A binder for this site on an NRDE family protein from Alphaproteobacteria had to solve a problem of mixed chemistry. Aromatic and aliphatic side chains, which favor burial, lay among arginines and loop backbone, which need polar partners or water. A small helical protein had to accommodate both.

The target sequence was: MCVAAVAWHAHPDWPLLVAANRDEFHARPSAPLARWQDGSGIVAGRDCLGGGTWLGVAESGRKAPGGMVLVTNYRVPEGSVPGRPSRGKLVTDLLQGREPGPIETMNPFNLIQVKGGEARFLTNHPQSTSRPLAPGLHGLSNGGFDLPWPKTLQVQQAVASWLSAAPNAADGLSALLDALRAETPDPRLAQPEQGPEPRFAPVFIRNPVYGTRCSTVIAVHRSGAGKIAERSFAPDGSTSGEIHIDLDWSEG

The starting 64-residue minibinder was: LEEVLIKYGAPESSREIVMEFFGNDSELSDFIIEGLKKGIPIVELMKQAINNPEFREKYFKAHQ

Computed backbone of the complex, before any changes:
């Protein structure tokens, strides 16, 4: 996961809204968004190499409220260290209510977990921190939490605009998916001391080796009706597929 | 690695990505250098690298 915006109780009708892009090597195999058939109850795309995911949902049921977990790599100058525990497995463990292993041993990450009416921020960089996520609009990318990078602000603005324009349970997610295609950084959002390297500055990364593999949008209405949509991309940046799944997702 | 990427005509955007993720590693960098010298495009080298079990385990699993 390379950029995400999360609206947590930022609108009276929409307790949760998520818009995110996963950037990855095109050669790395992924499975599209689906309800997983392994009894886990996970709704997500799948990283076929690691077996986990970068963003997933657990639907609400008789004994459990709805859940959502997303993870972004925290990029450090030293790069990733081989052999460390999977951050994608952390996502799947948390979605299933399992205790994760020691997070300080993983490569650096940021994570948002929503479970029922509660949300938290978790990171292991520069040190392990877990705290409640305040109601409002939040951005994650490959730096510090809520760091106002141009791309995170651009996605947050798209989420805010969706909430302002016409929020009802029947509304489609196309406007958010379209906003996640932005290849030009918004020059009005530039920050002097902050921002990713120029090659990672766009919301949508087009590159023959490494780029945006999919866009994902989640919208949960206060009625407990939710939607998750994923748009997948070929290496040239063209849309290769789009999947929409209706969710039962309540805070409990 | 960067000098070889330039010499063998890798696109600038691809060079920046490869240098970002692999510029500090000798094993995968050596693999890429050798392949470029043989005329193999960078896109194909990345496919070969992720399908190599040693590189997959060491470099690609750790990335996600």
């Amino acid at each position: 996961m390379c950029v995400a915006a999360v609206a947590w109780h930022a609108h009276p009708d929409w307790p949760l809204l998520v818009a995110a892009n996963r950037d990855e090597f095109h050669a790395r195999p992924s499975a599209p968004l689906a309800r997983w058939q392994d009894g886990s109850g996970i709704v997500a795309g799948r990283d076929c190499l690691g077996g986990g995911t970068w963003l997933g949902v657990a639907e609400s049921g008789r004994k459990a409220p709805g859940g959502m977990v997303l993870v972004t790599n925290y990029r450090v100058p030293e790069g990733s260290v081989p052999g460390r525990p999977s951050r994608g497995k952390l996502v799947t463990d948390l979605l299933q209510g399992r205790e994760p292993g020691p997070i300080e041993t993983m490569n650096p990450f940021n994570l948002i977990q929503v479970k029922g009416g509660e949300a938290r921020f978790l990171t292991n960089h520069p040190q392990s921190t877990s705290r409640p996520l305040a109601p409002g609009l939040h951005g994650l990318s490959n730096g510090g939490f809520d760091l106002p990078w141009p791309k995170t602000l651009q996605v947050q603005q798209a989420v805010a605009s969706w909430l302002s324009a016409a929020p009802n349970a029947a509304d489609g997610l196309s406007a958010l998916l379209d906003a996640l295609r932005a290849e030009t950084p918004d020059p009005r959002l530039a920050q002097p001391e902050q921002g990713p390297e120029p090659r990672f500055a766009p919301v949508f990364i087009r590159n023959p080796v490494y780029g945006t593999r999919c866009s994902t949008v989640i919208a949960v209405h206060r009625s407990g009706a939710g939607k998750i949509a994923e748009r997948s991309f070929a290496p040239d940046g063209s849309t290769s597929g789009e999947i929409h799944i209706d969710l039962d997702w309540s805070e409990g | 690695l960067e000098e070889v990427l330039i010499k063998y005509g890798a696109p600038e955007s691809s060079r920046e990505i490869v240098m970002e993720f692999f510029g500090n590693d000798s094993e995968l960098s050596d693999f890429i250098i050798e392949g470029l010298k043989k005329g193999i495009p960078i896109v194909e080298l990345m496919k070969q690298a992720i399908n190599n079990p040693e590189f997959r385990e060491k470099y690609f699993k750790a990335h996600q």

All structures here were computed, and every effect on binding is a prediction drawn from them, not a measurement.

In the starting model, the binder's second helix lay against target Phe25, Phe200 and Tyr210, with its Glu20 paired to target Arg75 and Arg199. The fourth helix met target Ala27, Pro208 and Val209, while the fifth helix and tail reached target Arg28, Leu49 and the stretch from Ser80 to Arg87. Each mutant was made from, and compared with, the best design so far, the incumbent.

E20N/K58F/Q64V altered the binder's salt-bridging Glu20, along with Lys58, which rested on target Pro82, and Gln64, which rested on target Arg28. When it was modeled, the complex was essentially unaffected, and the incumbent stayed. Asn20 gave up both salt bridges, Phe58 added a backbone hydrogen bond to target Gly83, and Val64 packed against target Arg87. Gains and losses may have canceled.

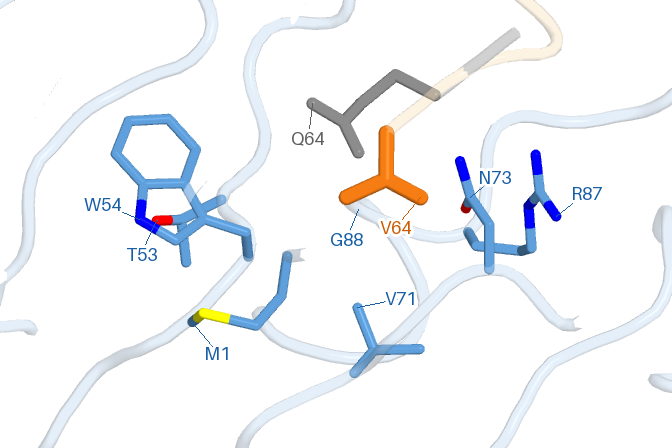
Q64V near target Asn73, Arg87 and Gly88, with the old side chain gray, the new one orange and target residues blue. These views use one predicted model apiece and draw its polar contacts as dashes; only those that persist from model to model count as bonds in the text.

S14G/M46L/K47R replaced Met46, which packed on target Phe25 and Val209, and two binder residues at the fringe of the interface. Probably, it left the binder holding the target less tightly, and it was set aside. Leu46 only grazed methionine's partners, and binder Ile42 and Val43 lost their packing too. The shorter, branched leucine may have lacked the reach, though glycine could also have loosened the second helix.

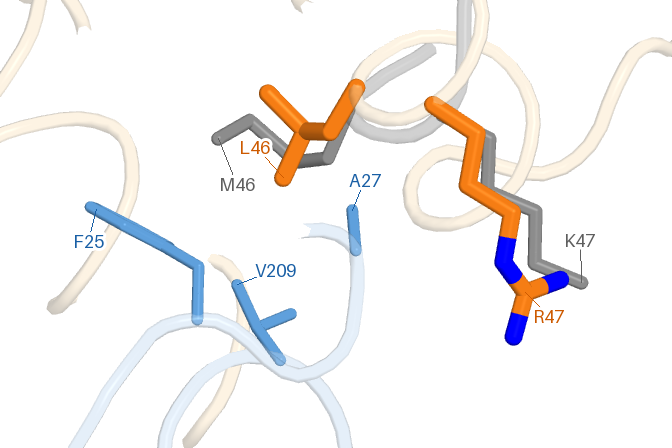
M46L and K47R beside target Phe25, Ala27 and Val209.

F60Y added a hydroxyl to binder Phe60, which packed on target Phe25 and hydrogen-bonded through its backbone to target Arg28. Incorporating it was predicted to reduce affinity, so phenylalanine stayed. No reliable pose emerged, leaving the cause unclear.

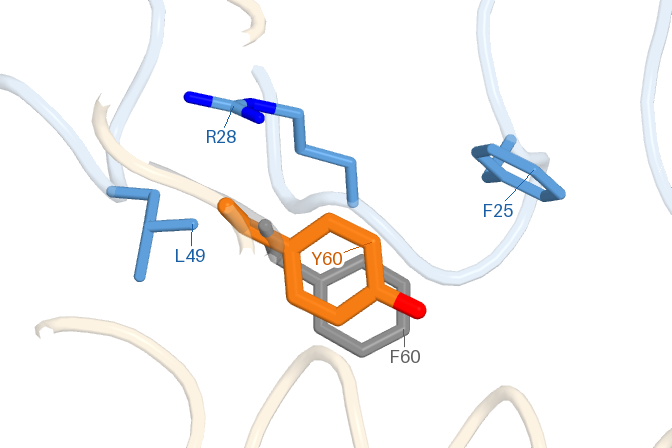
F60Y with target Phe25, Arg28 and Leu49.

S13N/I42L/A62D changed Ser13, hydrogen-bonded to target Asn207; Ile42, on target Val209; and Ala62, whose backbone bonded to target Ser80 and Arg87. It was expected to leave binding about as it was, and was not adopted. Asn13 and Leu42 kept their partners, while Asp62 formed a salt bridge with target Arg87 and a hydrogen bond to target Asn107. Binder His63, however, lost its backbone bonds to target Asn73 and Arg87, perhaps offsetting the new charge pair.

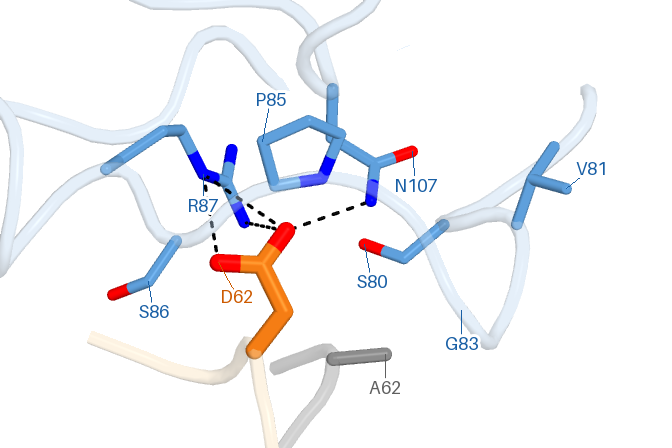
A62D among target Ser80, Arg87 and Asn107.

I42L/F55W/R56Q replaced Ile42, on target Val209; Phe55, which had no lasting target contact; and Arg56, on target Leu49. When it was modeled, the complex was stabilized, and this mutant became the incumbent. The substituted positions had the same partners as before, but binder Lys47, Ile50 and Tyr59 gained packing on target Ala27, Phe25 and Pro82, respectively, while binder Phe60 left Phe25. The benefit seemed to be indirect, and this mutant alone could not assign it to one substitution.

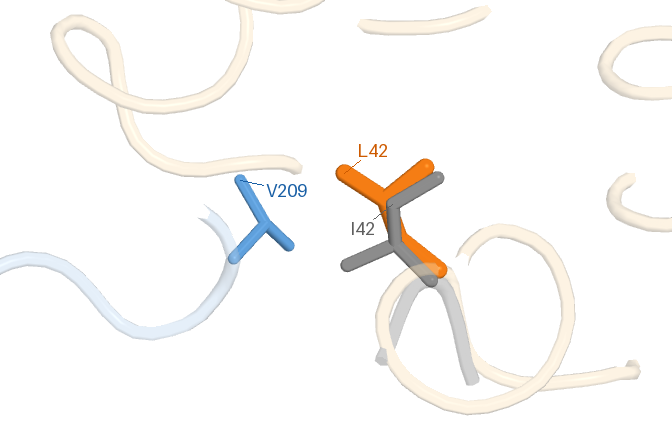
I42L beside target Val209.

S13E/K58R/F60Y altered three binder residues that made hydrogen bonds: Ser13 to target Asn207, and Lys58 and Phe60, through their backbones, to target Gly83 and Arg28. Probably, it left the binder far less tightly bound, and it was discarded. Without a dependable model of the complex, the loss could not be traced to any one change.

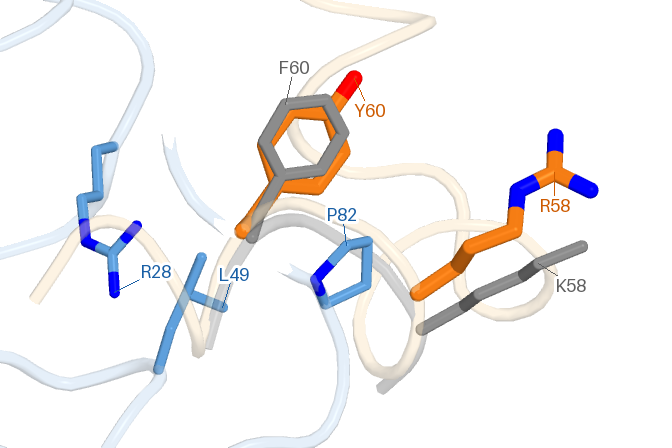
F60Y and K58R with target Arg28, Leu49 and Pro82.

I17W/E20Y/F22V reworked the second helix, where Ile17 packed on target Phe200, Asn207 and Tyr210, Glu20 bridged target Arg75 and Arg199, and Phe22 brushed target Phe25. Incorporating it was predicted to lower affinity, and the incumbent stood. Both new rings packed on target Pro196 and neither on Phe200, while Val22 made no lasting contact. The salt bridges of binder Glu20 and Glu16 disappeared. Added aromatic surface apparently did not repay the lost charge pairing and close fit.

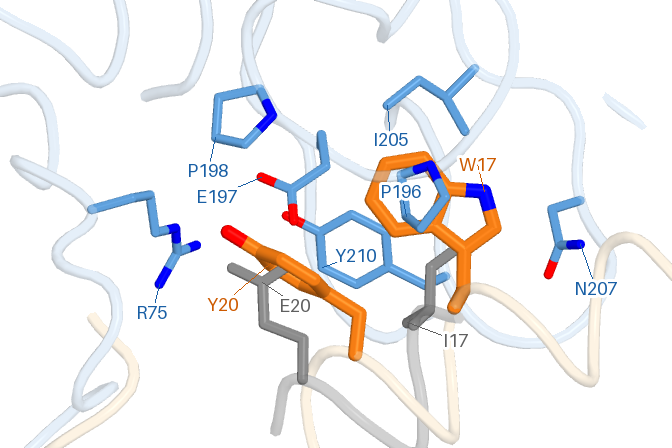
I17W and E20Y near target Arg75, Pro196, Asn207 and Tyr210.

S14T/I17Q/I50L changed Ser14, hydrogen-bonded to target Asn207; Ile17, in its largely aromatic patch; and Ile50, on target Phe25, Ala27 and Arg28. It was expected to weaken binding severely and was dropped. The mutant could not be placed with confidence. Burying a polar amide between target Phe200 and Tyr210 was a plausible cost, although it was not tested alone.

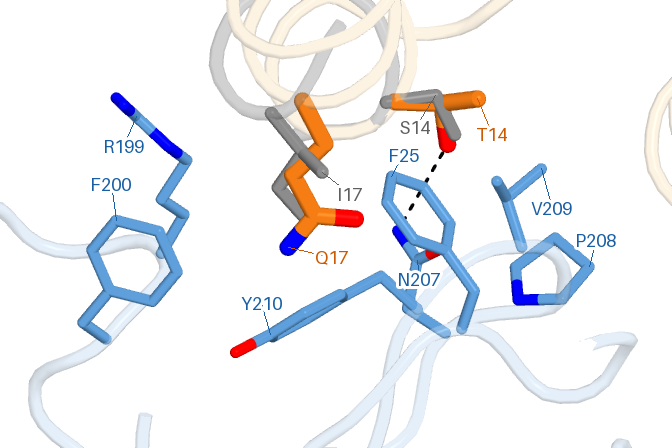
I17Q and S14T with target Phe200, Asn207 and Tyr210.

Q56R restored the original arginine in place of binder Gln56, which packed on target Leu49. When it was modeled, the complex was strongly destabilized, so glutamine was retained. Arg56 still touched Leu49, but binder Ile50 and Tyr59 lost their recently acquired packing, and binder Phe60 returned to target Phe25. This reversal suggested that Gln56 had contributed to the earlier gain, possibly because a shorter, neutral side chain sat more easily near target Arg28.

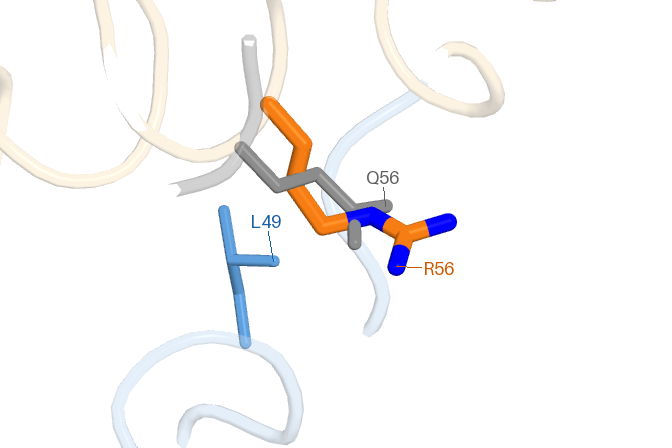
Q56R beside target Leu49.

F22Y/M46S/K61P replaced Phe22, at the edge of target Phe25; Met46, on target Phe25 and Val209; and Lys61, on target Leu49. Probably, it loosened the binder's hold, and it was not kept. The pose shifted, bringing Tyr22 onto target Val209 and Pro61 onto target Ser80, while Ser46 made only glancing contact. As with leucine, shortening position 46 coincided with binder Val43 leaving target Pro208, although proline may also have distorted the fifth helix.

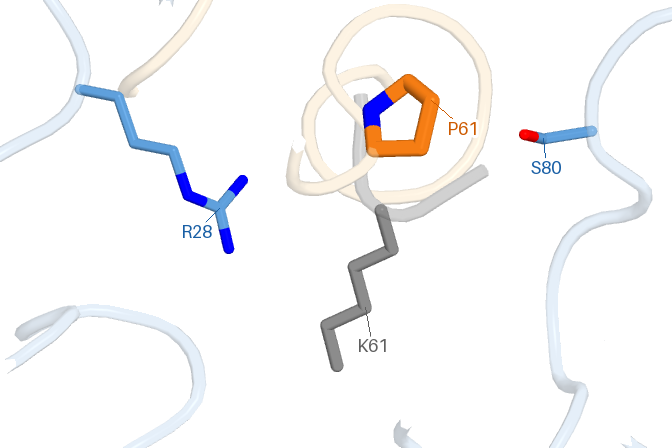
K61P near target Arg28 and Ser80, with the old binder laid onto the new pose.

F60Y was then made alone in the current incumbent, where Phe60 bonded through its backbone to target Arg28. Incorporating it was predicted to reduce affinity sharply, and it was rejected. Tyr60 kept that bond and binder Asn51 gained one to the backbone of target Ala27, but binder Gln64 lost its bond to target Ser86. These small changes did little to explain so large a penalty.

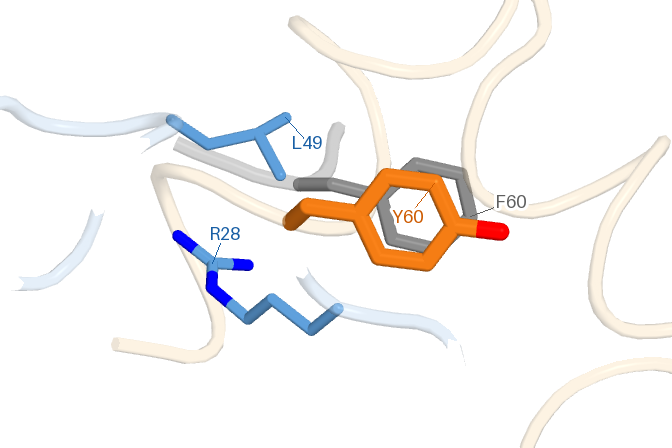
F60Y beside target Arg28 and Leu49.

F31M/F60Y/H63N combined the same tyrosine with changes to Phe31, which had no steady target contact, and His63, which packed on target Phe25 and hydrogen-bonded to target Glu24, Asn73 and Arg87. It was expected to improve binding, and it became the incumbent. In a shifted pose, Tyr60 packed on target Arg28 and Leu49, and Asn63 bonded to target Asn73 and, through its backbone, to Arg28. Met31 stayed off the interface. Because tyrosine alone had twice been unfavorable, the gain presumably depended on its companions; the smaller residue at 63 may have let the tail reseat.

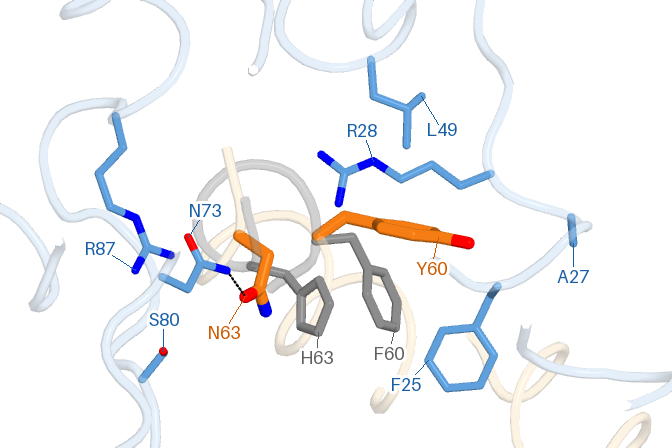
H63N and F60Y among target Phe25, Arg28, Leu49 and Asn73.

E20D/M46R/Q64F altered Glu20, still paired with target Arg75 and Arg199; Met46, on target Val209; and Gln64, whose backbone bonded to target Ser86, Arg87 and Gly88. When it was modeled, the complex was greatly destabilized, and the incumbent remained. No credible pose was found. A charge against nonpolar Val209, a shortened acid or a bulky terminal ring could each have contributed.

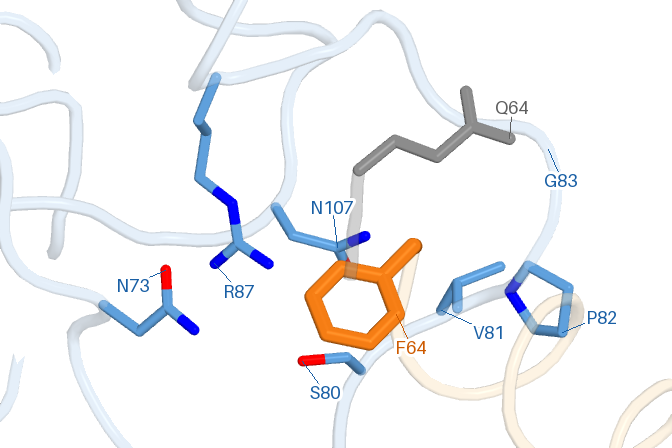
Q64F near target Asn73, Pro82 and Arg87, with the mutant laid onto the earlier design's pose.

K58R exchanged one cation for another at binder Lys58, which lay on target Pro82. Probably, it left the binder gripping the target more tightly, and it was carried forward. Arg58 packed on the same proline, and binder Asn63 lost its bond to target Asn73, so the contacts offered no clear explanation. The flat guanidinium group might have covered the proline better, and the earlier mutant containing it may have suffered from its other substitutions or its different background.

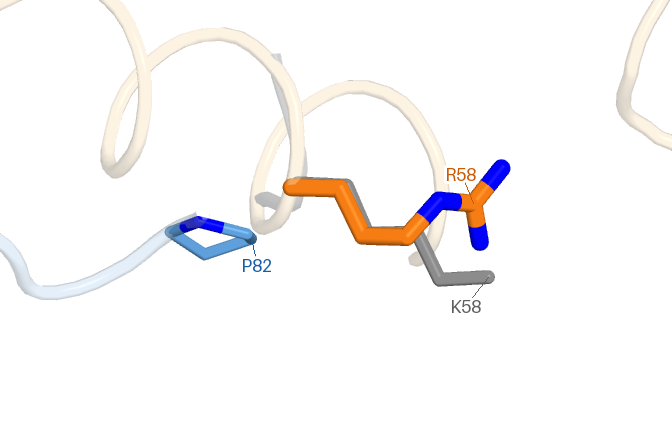
K58R beside target Pro82.

E20D removed one methylene from binder Glu20, which packed on target Met1 and Phe200 while bridging target Arg75 and Arg199. Incorporating it was predicted to cut affinity steeply, so glutamate stayed. Asp20 kept both salt bridges but lost the packing, implying that charge alone was insufficient here. Asparagine had been tolerated earlier, but in a different background and with two possibly compensating changes.

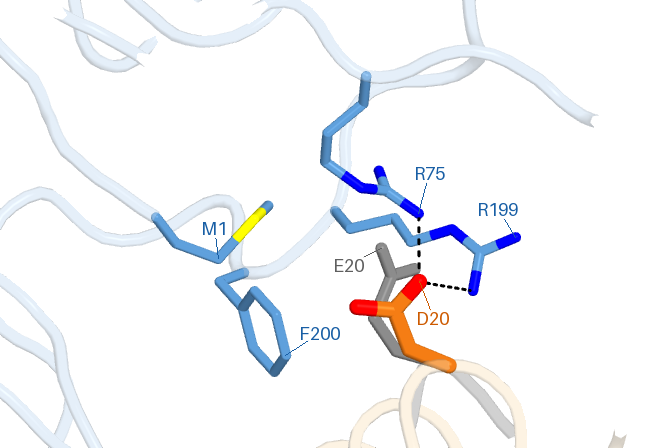
E20D among target Met1, Arg75, Arg199 and Phe200.

E16N/F21W/I50V changed Glu16, which packed on target Arg199 and Phe200 and bonded to the latter's backbone; Phe21, on target Phe25 and Tyr210; and Ile50, on target Phe25 and Val209. It was expected to weaken binding drastically and was abandoned. Its placement was too uncertain to read contacts from, but tryptophan could have crowded the aromatic cluster while the two shorter residues left gaps.

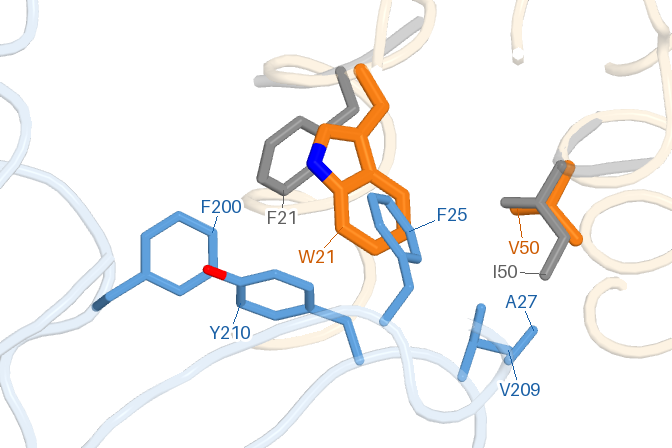
F21W and I50V near target Phe25, Val209 and Tyr210, with the mutant laid onto the earlier design's pose.

A62G removed the methyl group of binder Ala62, which nestled against target Ser80, Val81 and Pro82 and bonded through its backbone to target Arg87 and Asn107. When it was modeled, the complex was heavily destabilized, and alanine was kept. No trustworthy pose remained. Glycine likely sacrificed both packing and the rigidity that positioned those bonds.

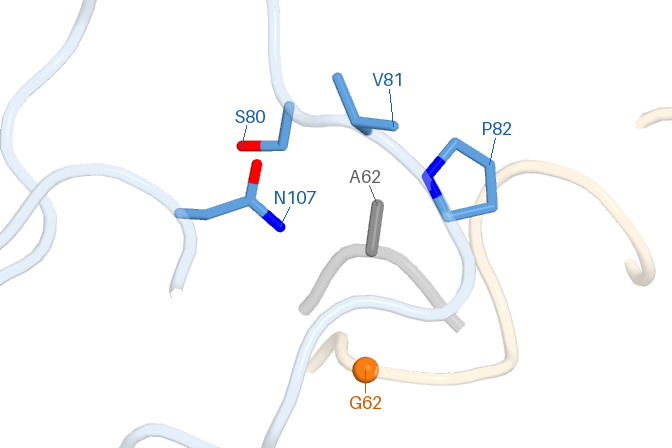
A62G near target Ser80, Val81, Pro82 and Asn107, with the mutant laid onto the earlier design's pose.

The best design overall carried F31M/I42L/F55W/R56Q/K58R/F60Y/H63N. It had a confidently modeled interface and was predicted to bind far better than the starting protein.

Its sequence was: LEEVLIKYGAPESSREIVMEFFGNDSELSDMIIEGLKKGIPLVELMKQAINNPEWQERYYKANQ

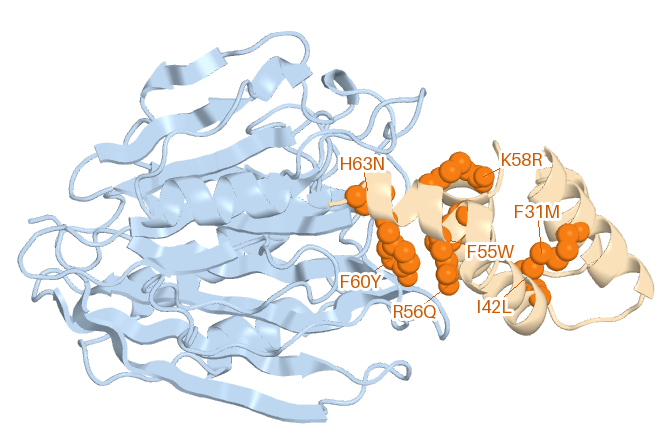
The whole final complex, with the target pale blue, the binder pale orange and side chains that differ from the start as orange spheres.

The predictions favored nonpolar cover for target Phe25, Phe200, Val209 and Tyr210, supplied by binder Ile17, Phe21, Met46, Ile50 and Trp55. Mutants that resized the first four or made them polar fared worse, though always with other changes present. At the polar edge, they favored a full-length glutamate at binder position 20, reaching target Arg75 and Arg199 while packing on Phe200, with binder Ser13 and Ser14 bonding to target Asn207.

Toward the binder's C-terminus, the models preferred neutral Gln56, Arg58 against target Pro82, and Ala62 against the same loop, leaving the tail's backbone to bond with target Ser86, Arg87 and Gly88. Tyr60 was favored only in the company of Met31 and Asn63. The clearest things to avoid in the binder were aspartate at 20, arginine at 56, glycine at 62 and tyrosine at 60 on its own.